Side-chain preferences of a nanobody designed against an S4 domain protein

The target is an RNA-binding S4 domain-containing protein from Synechococcales, and the sequence used may be one domain of it. The binder is a nanobody of 124 residues.

Target sequence: MAVRFELRPVAELALPAPRPQRDLHTVEASQRLDAVASAGFGLSRNRMATLIREGAVRINWKVVTSPSRELAVGERVQLEGRGELRVEGVSETKRGCWRIHLIRS

Starting nanobody: QVQLVESGGSLVQPGGSLRLSCAASGRTSSIYYMGWFRQAPGKEREFVAAISLSDGFTNYADSAKGRFTLSRDNTKNTVYLQMNSLKPDDTAVYYCAALASSVMDTSAEEYNYWGQGTQVTVSS

The predicted pose of the binder on its target:
């Protein structure tokens, strides 16, 4: 079996292997942190809000304690012990809800 | 409580086309998405495509975009995967899958119901 690979600059070889990623799509009434993160991490909304208020959640590596903080495309949500969500896309549905594309790693 | 039955797998030449079908029966009102995964020999099962049974929203793996089209038939709880421009790399067992979560997911571990699979072979 031939192994195919391409040699890259040393800096790329020093990078840690990417975490496995998966795509998620969810429809939410708003882009609130608690709604989006609960869908993305598979937690109840009440549990997610508690974790946010307790300081376990970061947006772009800064602690956020407001469950109502609205997320934007390109933001990354970190939850201690559960990994990261990246907001990849947001579009409005016909009923005024939001379809949110998340990358979970 | 949900049964999935695939059909349509066959041997085709490179550049050819196939249409796979998957019929769902049982408690189908609990399903939000239906879709397809595939597994080539020696590889892990990988996501191909999924479609929302409520509004027809579709998501495709990069390997399927532009060549495969996923559609549904509301009256029969059936989805179809139209595969065009087939390549030898598309050779795999194709599995129909159904998801009982409103959050669409590309991870096979999250899917609740699976068919037995249908073989697609692309070879000259």
């Amino acid at each position: 079996m031939a192994v195919r690979f391409e040699l890259r600059p040393v800096a790329e070889l020093a990078l840690p292997a990417p975490r496995p990623q998966r795509d998620l799509h969810t429809v939410e009434a708003s882009q609130r942190l608690d709604a989006v993160a609960s869908a993305g991490f598979g937690l109840s909304r009440n549990r997610m809000a508690t974790l946010i208020r307790e300081g376990a959640v970061r947006i772009n590596w800064k602690v956020v304690t407001s469950p109502s903080r609205e997320l934007a495309v390109g933001e990354r949500v970190q939850l201690e012990g559960r990994g990261e969500l990246r907001v990849e896309g947001v579009s409005e549905t016909k009923r005024g809800c939001w379809r949110i594309h998340l990358i979970r790693s | 409580q949900v049964q999935l039955v695939e059909s349509g797998g066959s041997l085709v030449q490179p550049g050819g086309s196939l249409r796979l079908s998957c019929a769902a029966s049982g408690r189908t009102s609990s399903i939000y998405y239906m879709g397809w995964f595939r597994q080539a020999p020696g590889k892990e099962r990988e996501f191909v495509a999924a479609i929302s049974l409520s509004d027809g929203f579709t998501n495709y793996a990069d390997s399927a975009k532009g060549r495969f089209t996923l559609s549904r038939d509301n009256t029969k709880n059936t989805v179809y995967l139209q595969m065009n421009s087939l390549k030898p790399d598309d050779t795999a067992v194709y599995y129909c899958a159904a998801l009982a979560s409103s959050v669409m997911d590309t991870s096979a571990e999250e899917y609740n119901y699976w068919g037995q699979g249908t073989q697609v072979t692309v070879s000259s």

Both chains are numbered sequentially, without an antibody numbering scheme. The site centres on the target's strand from Arg22 to Thr26, with Arg99 on another strand and Ala39 in a helix. The starting nanobody meets it through CDR2 and CDR3. All structures and effects here are computed, not measured, and come from comparing predicted interfaces. Each design is made from the best design so far and judged against it.

The first design carries Phe57→Ile in CDR2, and it ranks far worse. The binder's Phe57 lies against the target's His25 and Arg99, whereas with isoleucine the nanobody cannot be placed reliably. A flat aromatic ring suits the flat imidazole and guanidinium groups of these residues, and a branched aliphatic chain is probably a poor substitute.

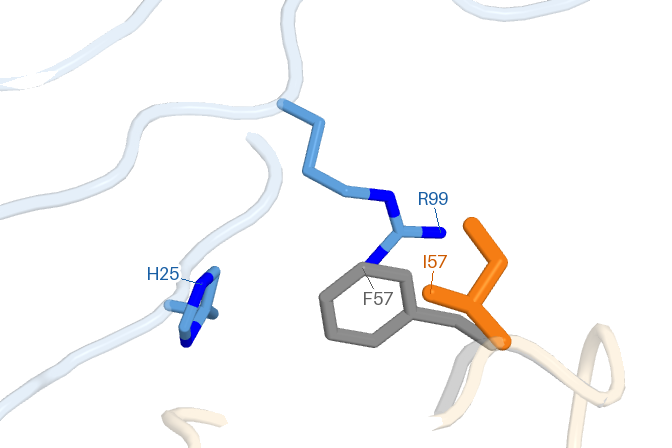
Phe57→Ile overlaid on the earlier pose near the target's His25 and Arg99, with the old side chain gray, the new one orange and target residues blue. Here and below, any dashes link polar atoms that lie close in one sampled model; the text goes by what most predictions agree on, which may be fewer bonds.

With Tyr33→Phe/Asp105→Asn, predicted affinity falls steeply, and the binding mode again becomes uncertain. Tyr33 in CDR1 only grazes the target's His25, while Asp105 in CDR3 forms a salt bridge with the target's Arg22 and rests against Leu24. Losing that charge is a plausible cause, but the two mutations cannot be separated.

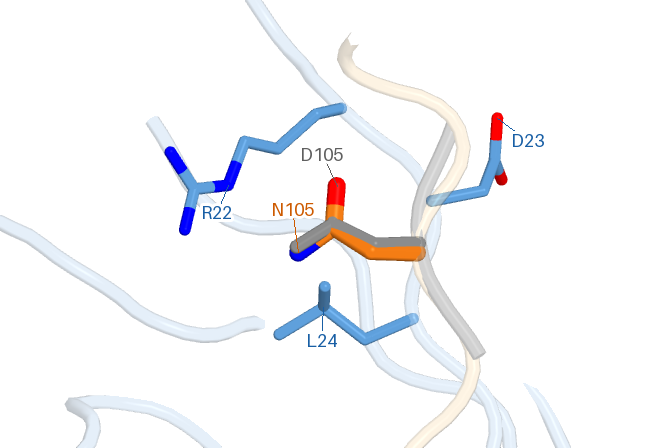
Asp105→Asn overlaid on the earlier pose, with the target's Arg22, Asp23 and Leu24.

Glu110→Gln, in CDR3, ranks better and is carried forward. Glutamine stays against the target's Arg22 but gives up the salt bridge that glutamate made, so the contacts do not explain the gain. Possibly, with the binder's Asp105 already paired to this arginine, another nearby negative charge costs more than it returns.

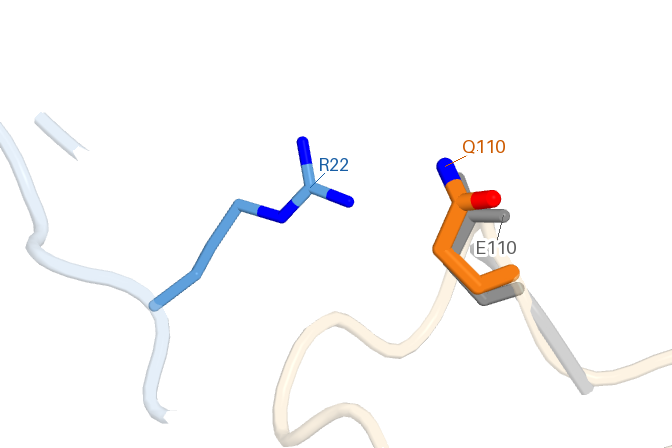
Glu110→Gln beside the target's Arg22.

Thr106→Asp, also in CDR3, lowers predicted affinity sharply. Thr106 lies against the target's Asp23 and hydrogen-bonds to its backbone, partly through its own main chain. In the mutant the nanobody shifts, and Asp106 finds no lasting contact. Repulsion between the aspartates may unsettle an interface with nothing added to offset it.

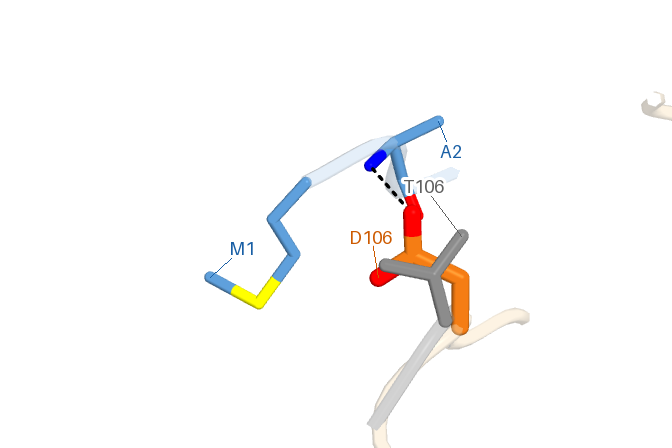
Thr106→Asp with the old binder superposed on the new pose, showing the target's Met1 and Ala2.

The Phe57→Leu design ranks far worse. The ring's contacts with the target's His25 and Arg99 give way to a complex too uncertain to interpret. Since leucine fares like isoleucine, hydrophobicity alone appears insufficient here.

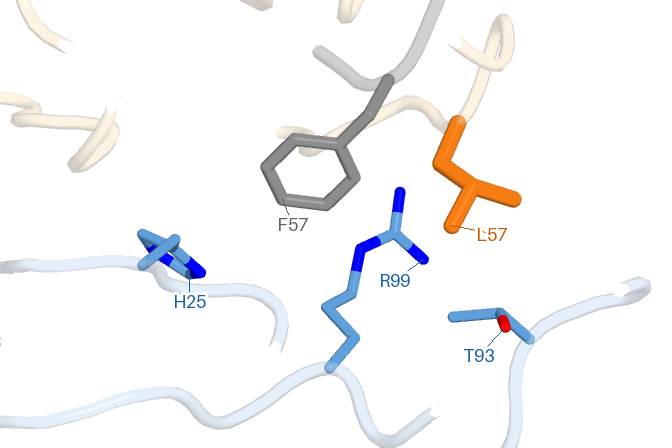
Phe57→Leu near the target's His25, Thr93 and Arg99.

Ser102→Phe/Thr106→Asp ranks worse. In CDR3, Ser102 brushes the target's His25, and the much larger phenylalanine only skims His25 and Thr26. This time Asp106 keeps the backbone hydrogen bonds to the target's Asp23 and also reaches Arg22, although its charge sits close to that of Asp23. The loss is smaller than with Thr106→Asp alone, for reasons the faint contacts of Phe102 leave unclear.

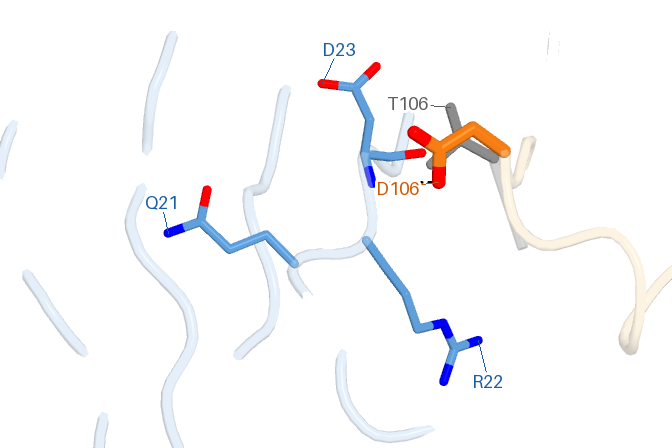
Thr106→Asp with the target's Gln21, Arg22 and Asp23.

Predicted affinity drops a long way with Phe57→Tyr/Gln110→Glu. Tyrosine keeps the contact with the target's Arg99 but loses His25, while Glu110 restores the salt bridge to Arg22. Glutamate has already proved the less favored residue at 110, so the tyrosine hydroxyl cannot take all the blame, though it may displace the ring.

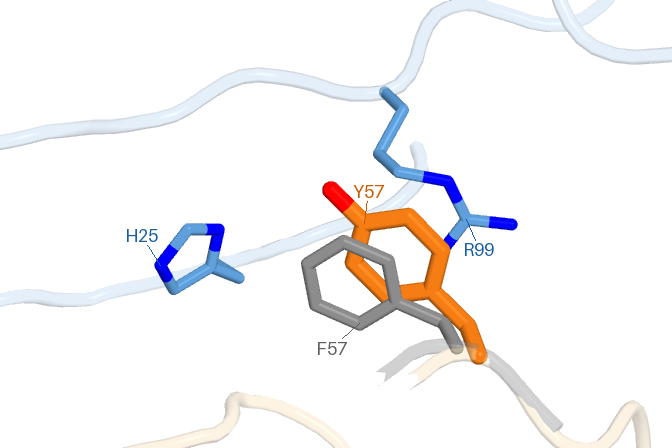
Phe57→Tyr with the target's His25 and Arg99.

Met104→Leu, in CDR3, leaves the ranking essentially unchanged, and methionine is retained. Both residues lie against the target's His25 and form a main-chain hydrogen bond with it. That bond needs no particular side chain, which probably explains why a hydrophobic residue of similar size serves equally well.

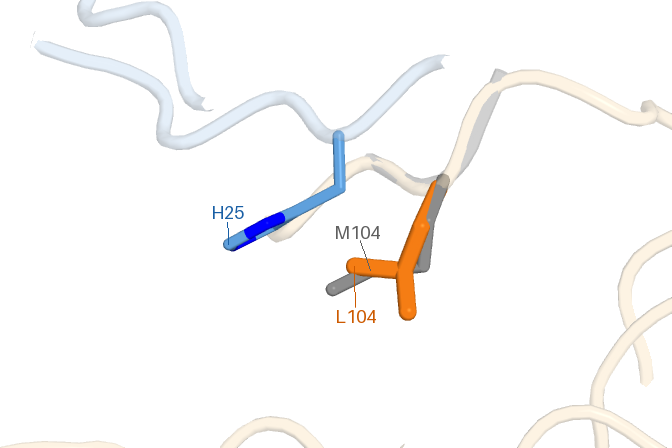
Met104→Leu beside the target's His25.

The next design, Phe57→Arg/Asp105→Leu, ranks far worse and yields no dependable complex. It replaces the ring that meets the target's His25 and Arg99 with a positive charge, and removes the carboxylate paired with Arg22. Either change could be damaging at a site flanked by arginines.

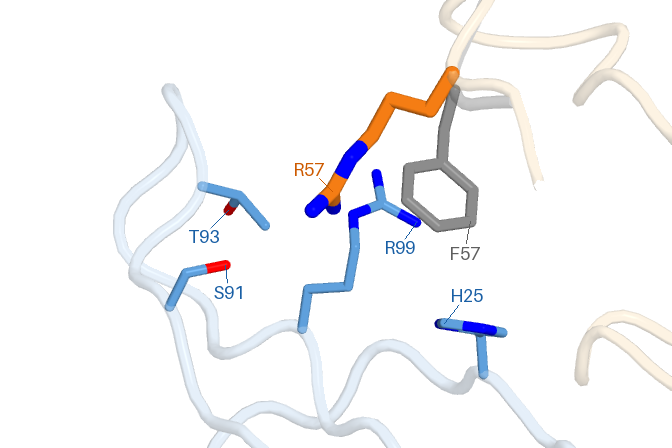
Phe57→Arg overlaid on the earlier pose, with the target's His25, Ser91, Thr93 and Arg99.

With Ser52→Asp/Thr106→Asp, predicted affinity rises, and both mutations join Gln110 in the best design so far. Ser52 in CDR2 had no consistent contact, but Asp52 forms a salt bridge with the target's Arg99, alongside the one from the binder's Asp55. Asp106 preserves the backbone hydrogen bonds to the target's Asp23, despite their like charges, and touches Arg22. Because Thr106→Asp alone ranked far worse in the same parent, the difference lies with Asp52, whose new bridge plausibly holds the nanobody in place.

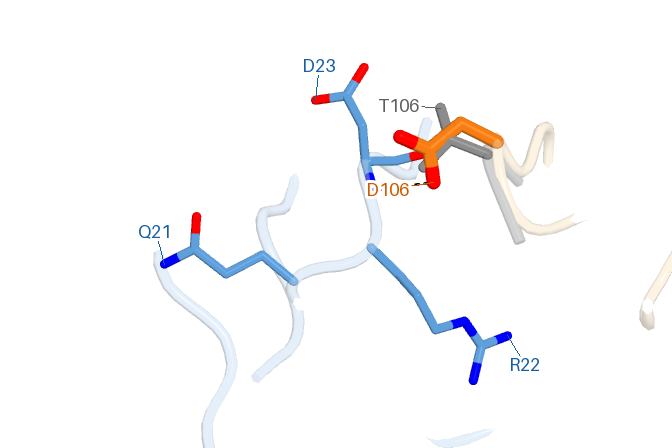
Thr106→Asp, from the Ser52→Asp/Thr106→Asp design, with the target's Gln21, Arg22 and Asp23.

Ala100→Leu ranks about the same and is not kept. Neither residue at this CDR3 position makes sustained contact with the target, so the extra hydrophobic bulk seems to have no partner there.

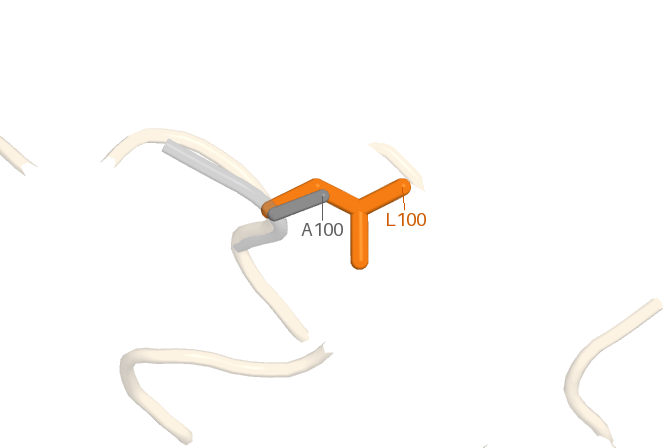
Ala100→Leu, with no target residue near enough to be drawn.

For Asp55→Ser/Asp106→Ser, the fall in predicted affinity is large. Ser55 only brushes the target's Arg99, where aspartate made a salt bridge. Ser106 retains the backbone hydrogen bonds to Asp23 but no longer reaches Arg22. Elsewhere, the binder's Val103 leaves Leu24 and its Gln110 leaves Arg22, and a new hydrogen bond from its Asn59 to His25 does not compensate. The lost bridge is a likely cause, though this pair alone cannot establish it.

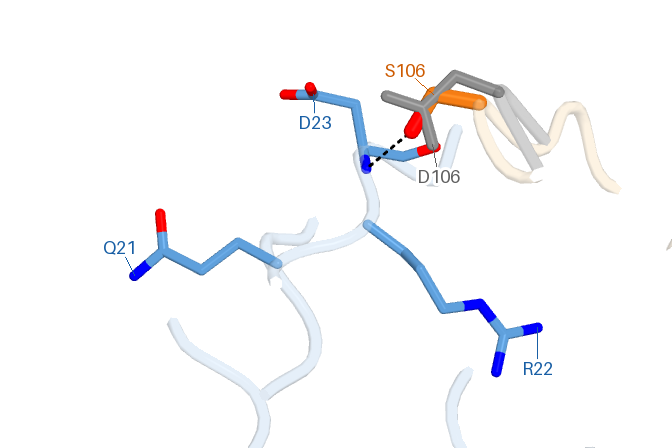
Asp106→Ser with the target's Gln21, Arg22 and Asp23.

Asp52→Glu/Phe57→Leu ranks far worse, with no reliable placement on the target. It lengthens the acid that bridges to the target's Arg99 and removes the ring lying against Arg99 and His25. Phe57→Leu was enough to cause such a loss earlier, so little can be learned about glutamate at 52.

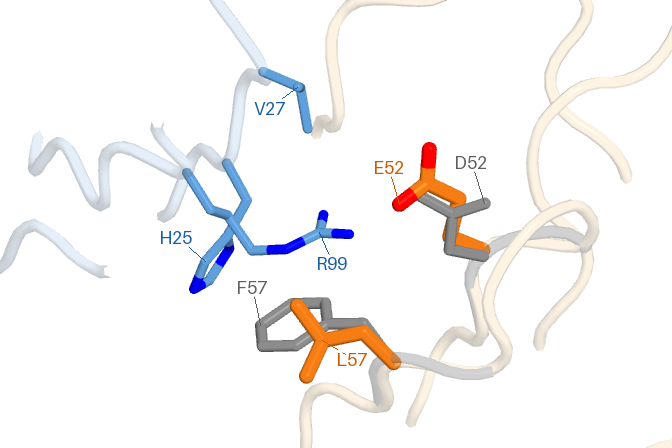
Asp52→Glu/Phe57→Leu overlaid on the earlier pose, with the target's His25, Val27 and Arg99.

The CDR1 pair Ser29→Asp/Tyr33→His ranks better and is carried forward. Position 29 has no regular contact before or after, and His33 loses the glancing contact that tyrosine made with the target's His25. Direct contacts therefore do not account for the gain. An effect on loop shape or overall charge is possible, and neither mutation can be credited alone.

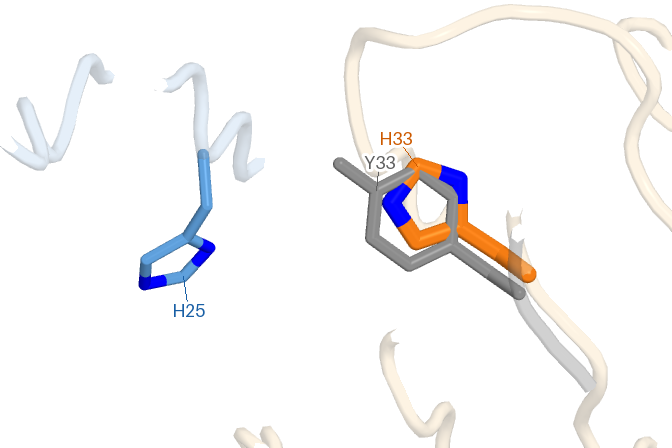
Tyr33→His near the target's His25.

Predicted affinity falls heavily with Asn59→Lys/Asp106→Glu. In the best design so far, Asn59 of CDR2 hydrogen-bonds to the target's Asp23 and rests on His25, and lysine keeps only the His25 contact. Glu106 remains near the like charge of Asp23 but loses the backbone hydrogen bonds and the contact with Arg22, from which the binder's Ser107 also withdraws. The longer side chains seem to disturb the close fit along the strand, although their shares are unknown.

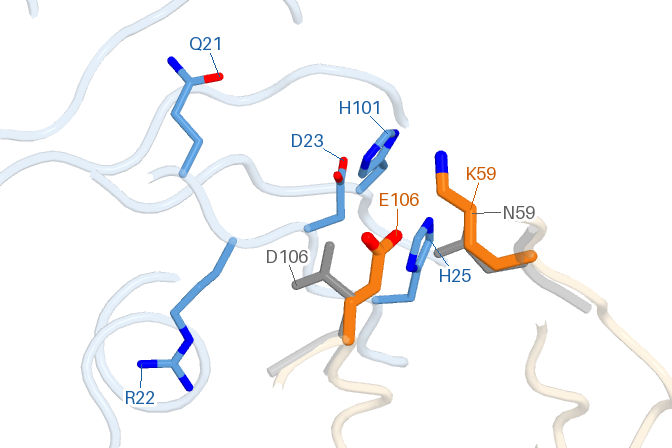
Asn59→Lys/Asp106→Glu with the target's Gln21, Arg22, Asp23, His25 and His101.

Asp106→Ser on its own leaves predicted affinity about level, and aspartate stays. Serine keeps the backbone hydrogen bonds to the target's Asp23 and removes the like-charge pairing, while the contact with Arg22 and the hydrogen bond from the binder's Asn59 to Asp23 disappear. These changes may roughly cancel. The result also points to Asp55→Ser as the main fault in the earlier serine pair, although that design had a different CDR1.

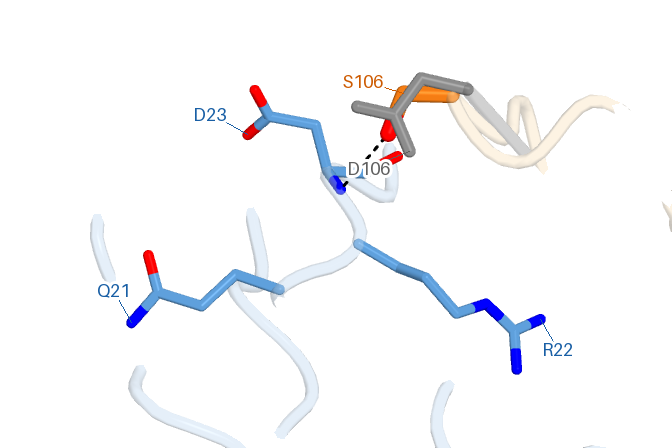
The single mutation Asp106→Ser with the target's Gln21, Arg22 and Asp23.

Val103→Ala ranks far worse. This CDR3 valine nestles against the target's Leu24, Thr26 and Ala39, whereas alanine makes only faint contact with His25 and Thr26. The binder's Asp106 also loses touch with Arg22. Removing the valine's methyl groups probably leaves a largely hydrophobic patch unfilled and loosens the loop.

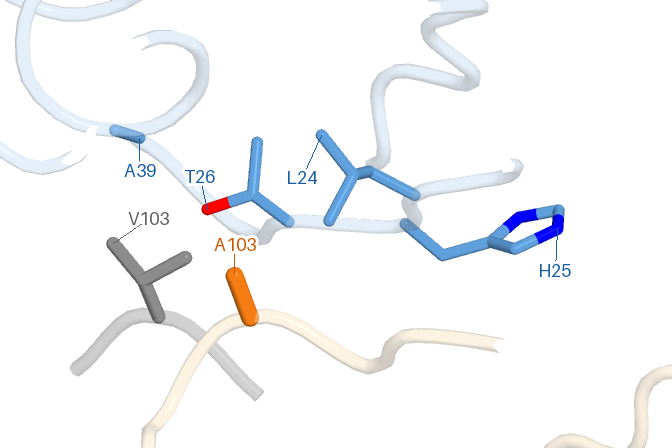
Val103→Ala with the target's Leu24, His25, Thr26 and Ala39.

Asp105→Tyr/Ser107→Gln brings a steep fall in predicted affinity, and the nanobody adopts a different pose. Asp105 had bridged to the target's Arg22 and touched Leu24, but Tyr105 instead lies against the target's Arg104 and hydrogen-bonds to it. Ser107 had rested on Arg22, while Gln107 only skims Pro20, Gln21 and Arg22. Lost charge and added bulk may both work against the original arrangement.

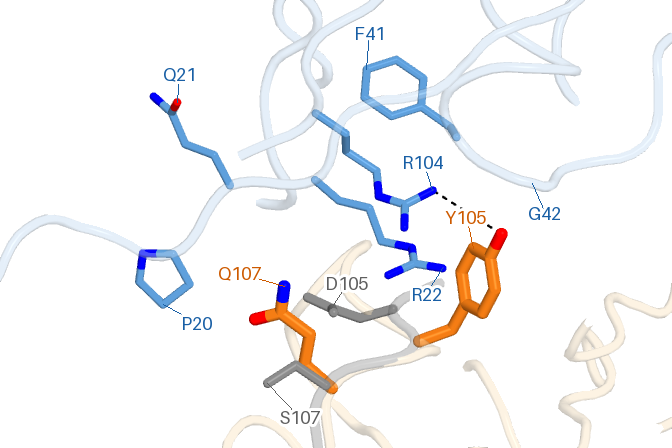
Asp105→Tyr/Ser107→Gln with the old binder superposed on the new pose, showing target residues including Pro20, Gln21, Arg22 and Arg104.

The best design overall carries Ser29→Asp/Tyr33→His/Ser52→Asp/Thr106→Asp/Glu110→Gln. It ranks far better than the starting nanobody, and its interface is predicted with confidence.

Final nanobody: QVQLVESGGSLVQPGGSLRLSCAASGRTDSIYHMGWFRQAPGKEREFVAAIDLSDGFTNYADSAKGRFTLSRDNTKNTVYLQMNSLKPDDTAVYYCAALASSVMDDSAEQYNYWGQGTQVTVSS

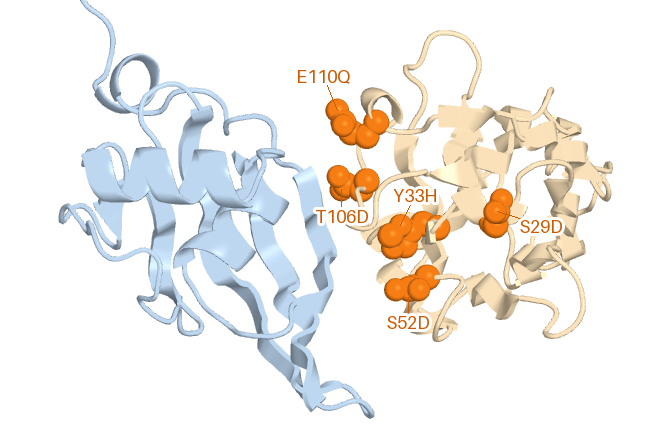
The whole final complex, with the target pale blue, the binder pale orange and side chains that differ from the start as orange spheres.

The predictions favor a binder that follows the target's strand closely and engages the arginines on either side. In CDR2, they favor aspartates at 52 and 55 to meet the target's Arg99, and phenylalanine at 57 against Arg99 and His25, with Asn59 retained beside Asp23 and His25. In CDR3, they favor valine at 103 to cover the target's Leu24, Thr26 and Ala39, and aspartate at 105 to pair with Arg22, although 105 was only ever changed alongside another position. Binder positions 104 and 106 hold the strand through backbone hydrogen bonds. Methionine or leucine suits the former, and aspartate or serine suits the latter once Asp52 is present. At 110, neutral glutamine is preferred to glutamate, while Asp29 and His33 are favored as a pair for reasons that remain unclear.

The changes to avoid, on these predictions, are an aliphatic residue at 57, a smaller side chain at 103, loss of the acid at 55 or 105, and aspartate at 106 without support from Asp52. Longer side chains at 59, 106 and 107 also warrant caution, though they were tried only in combinations.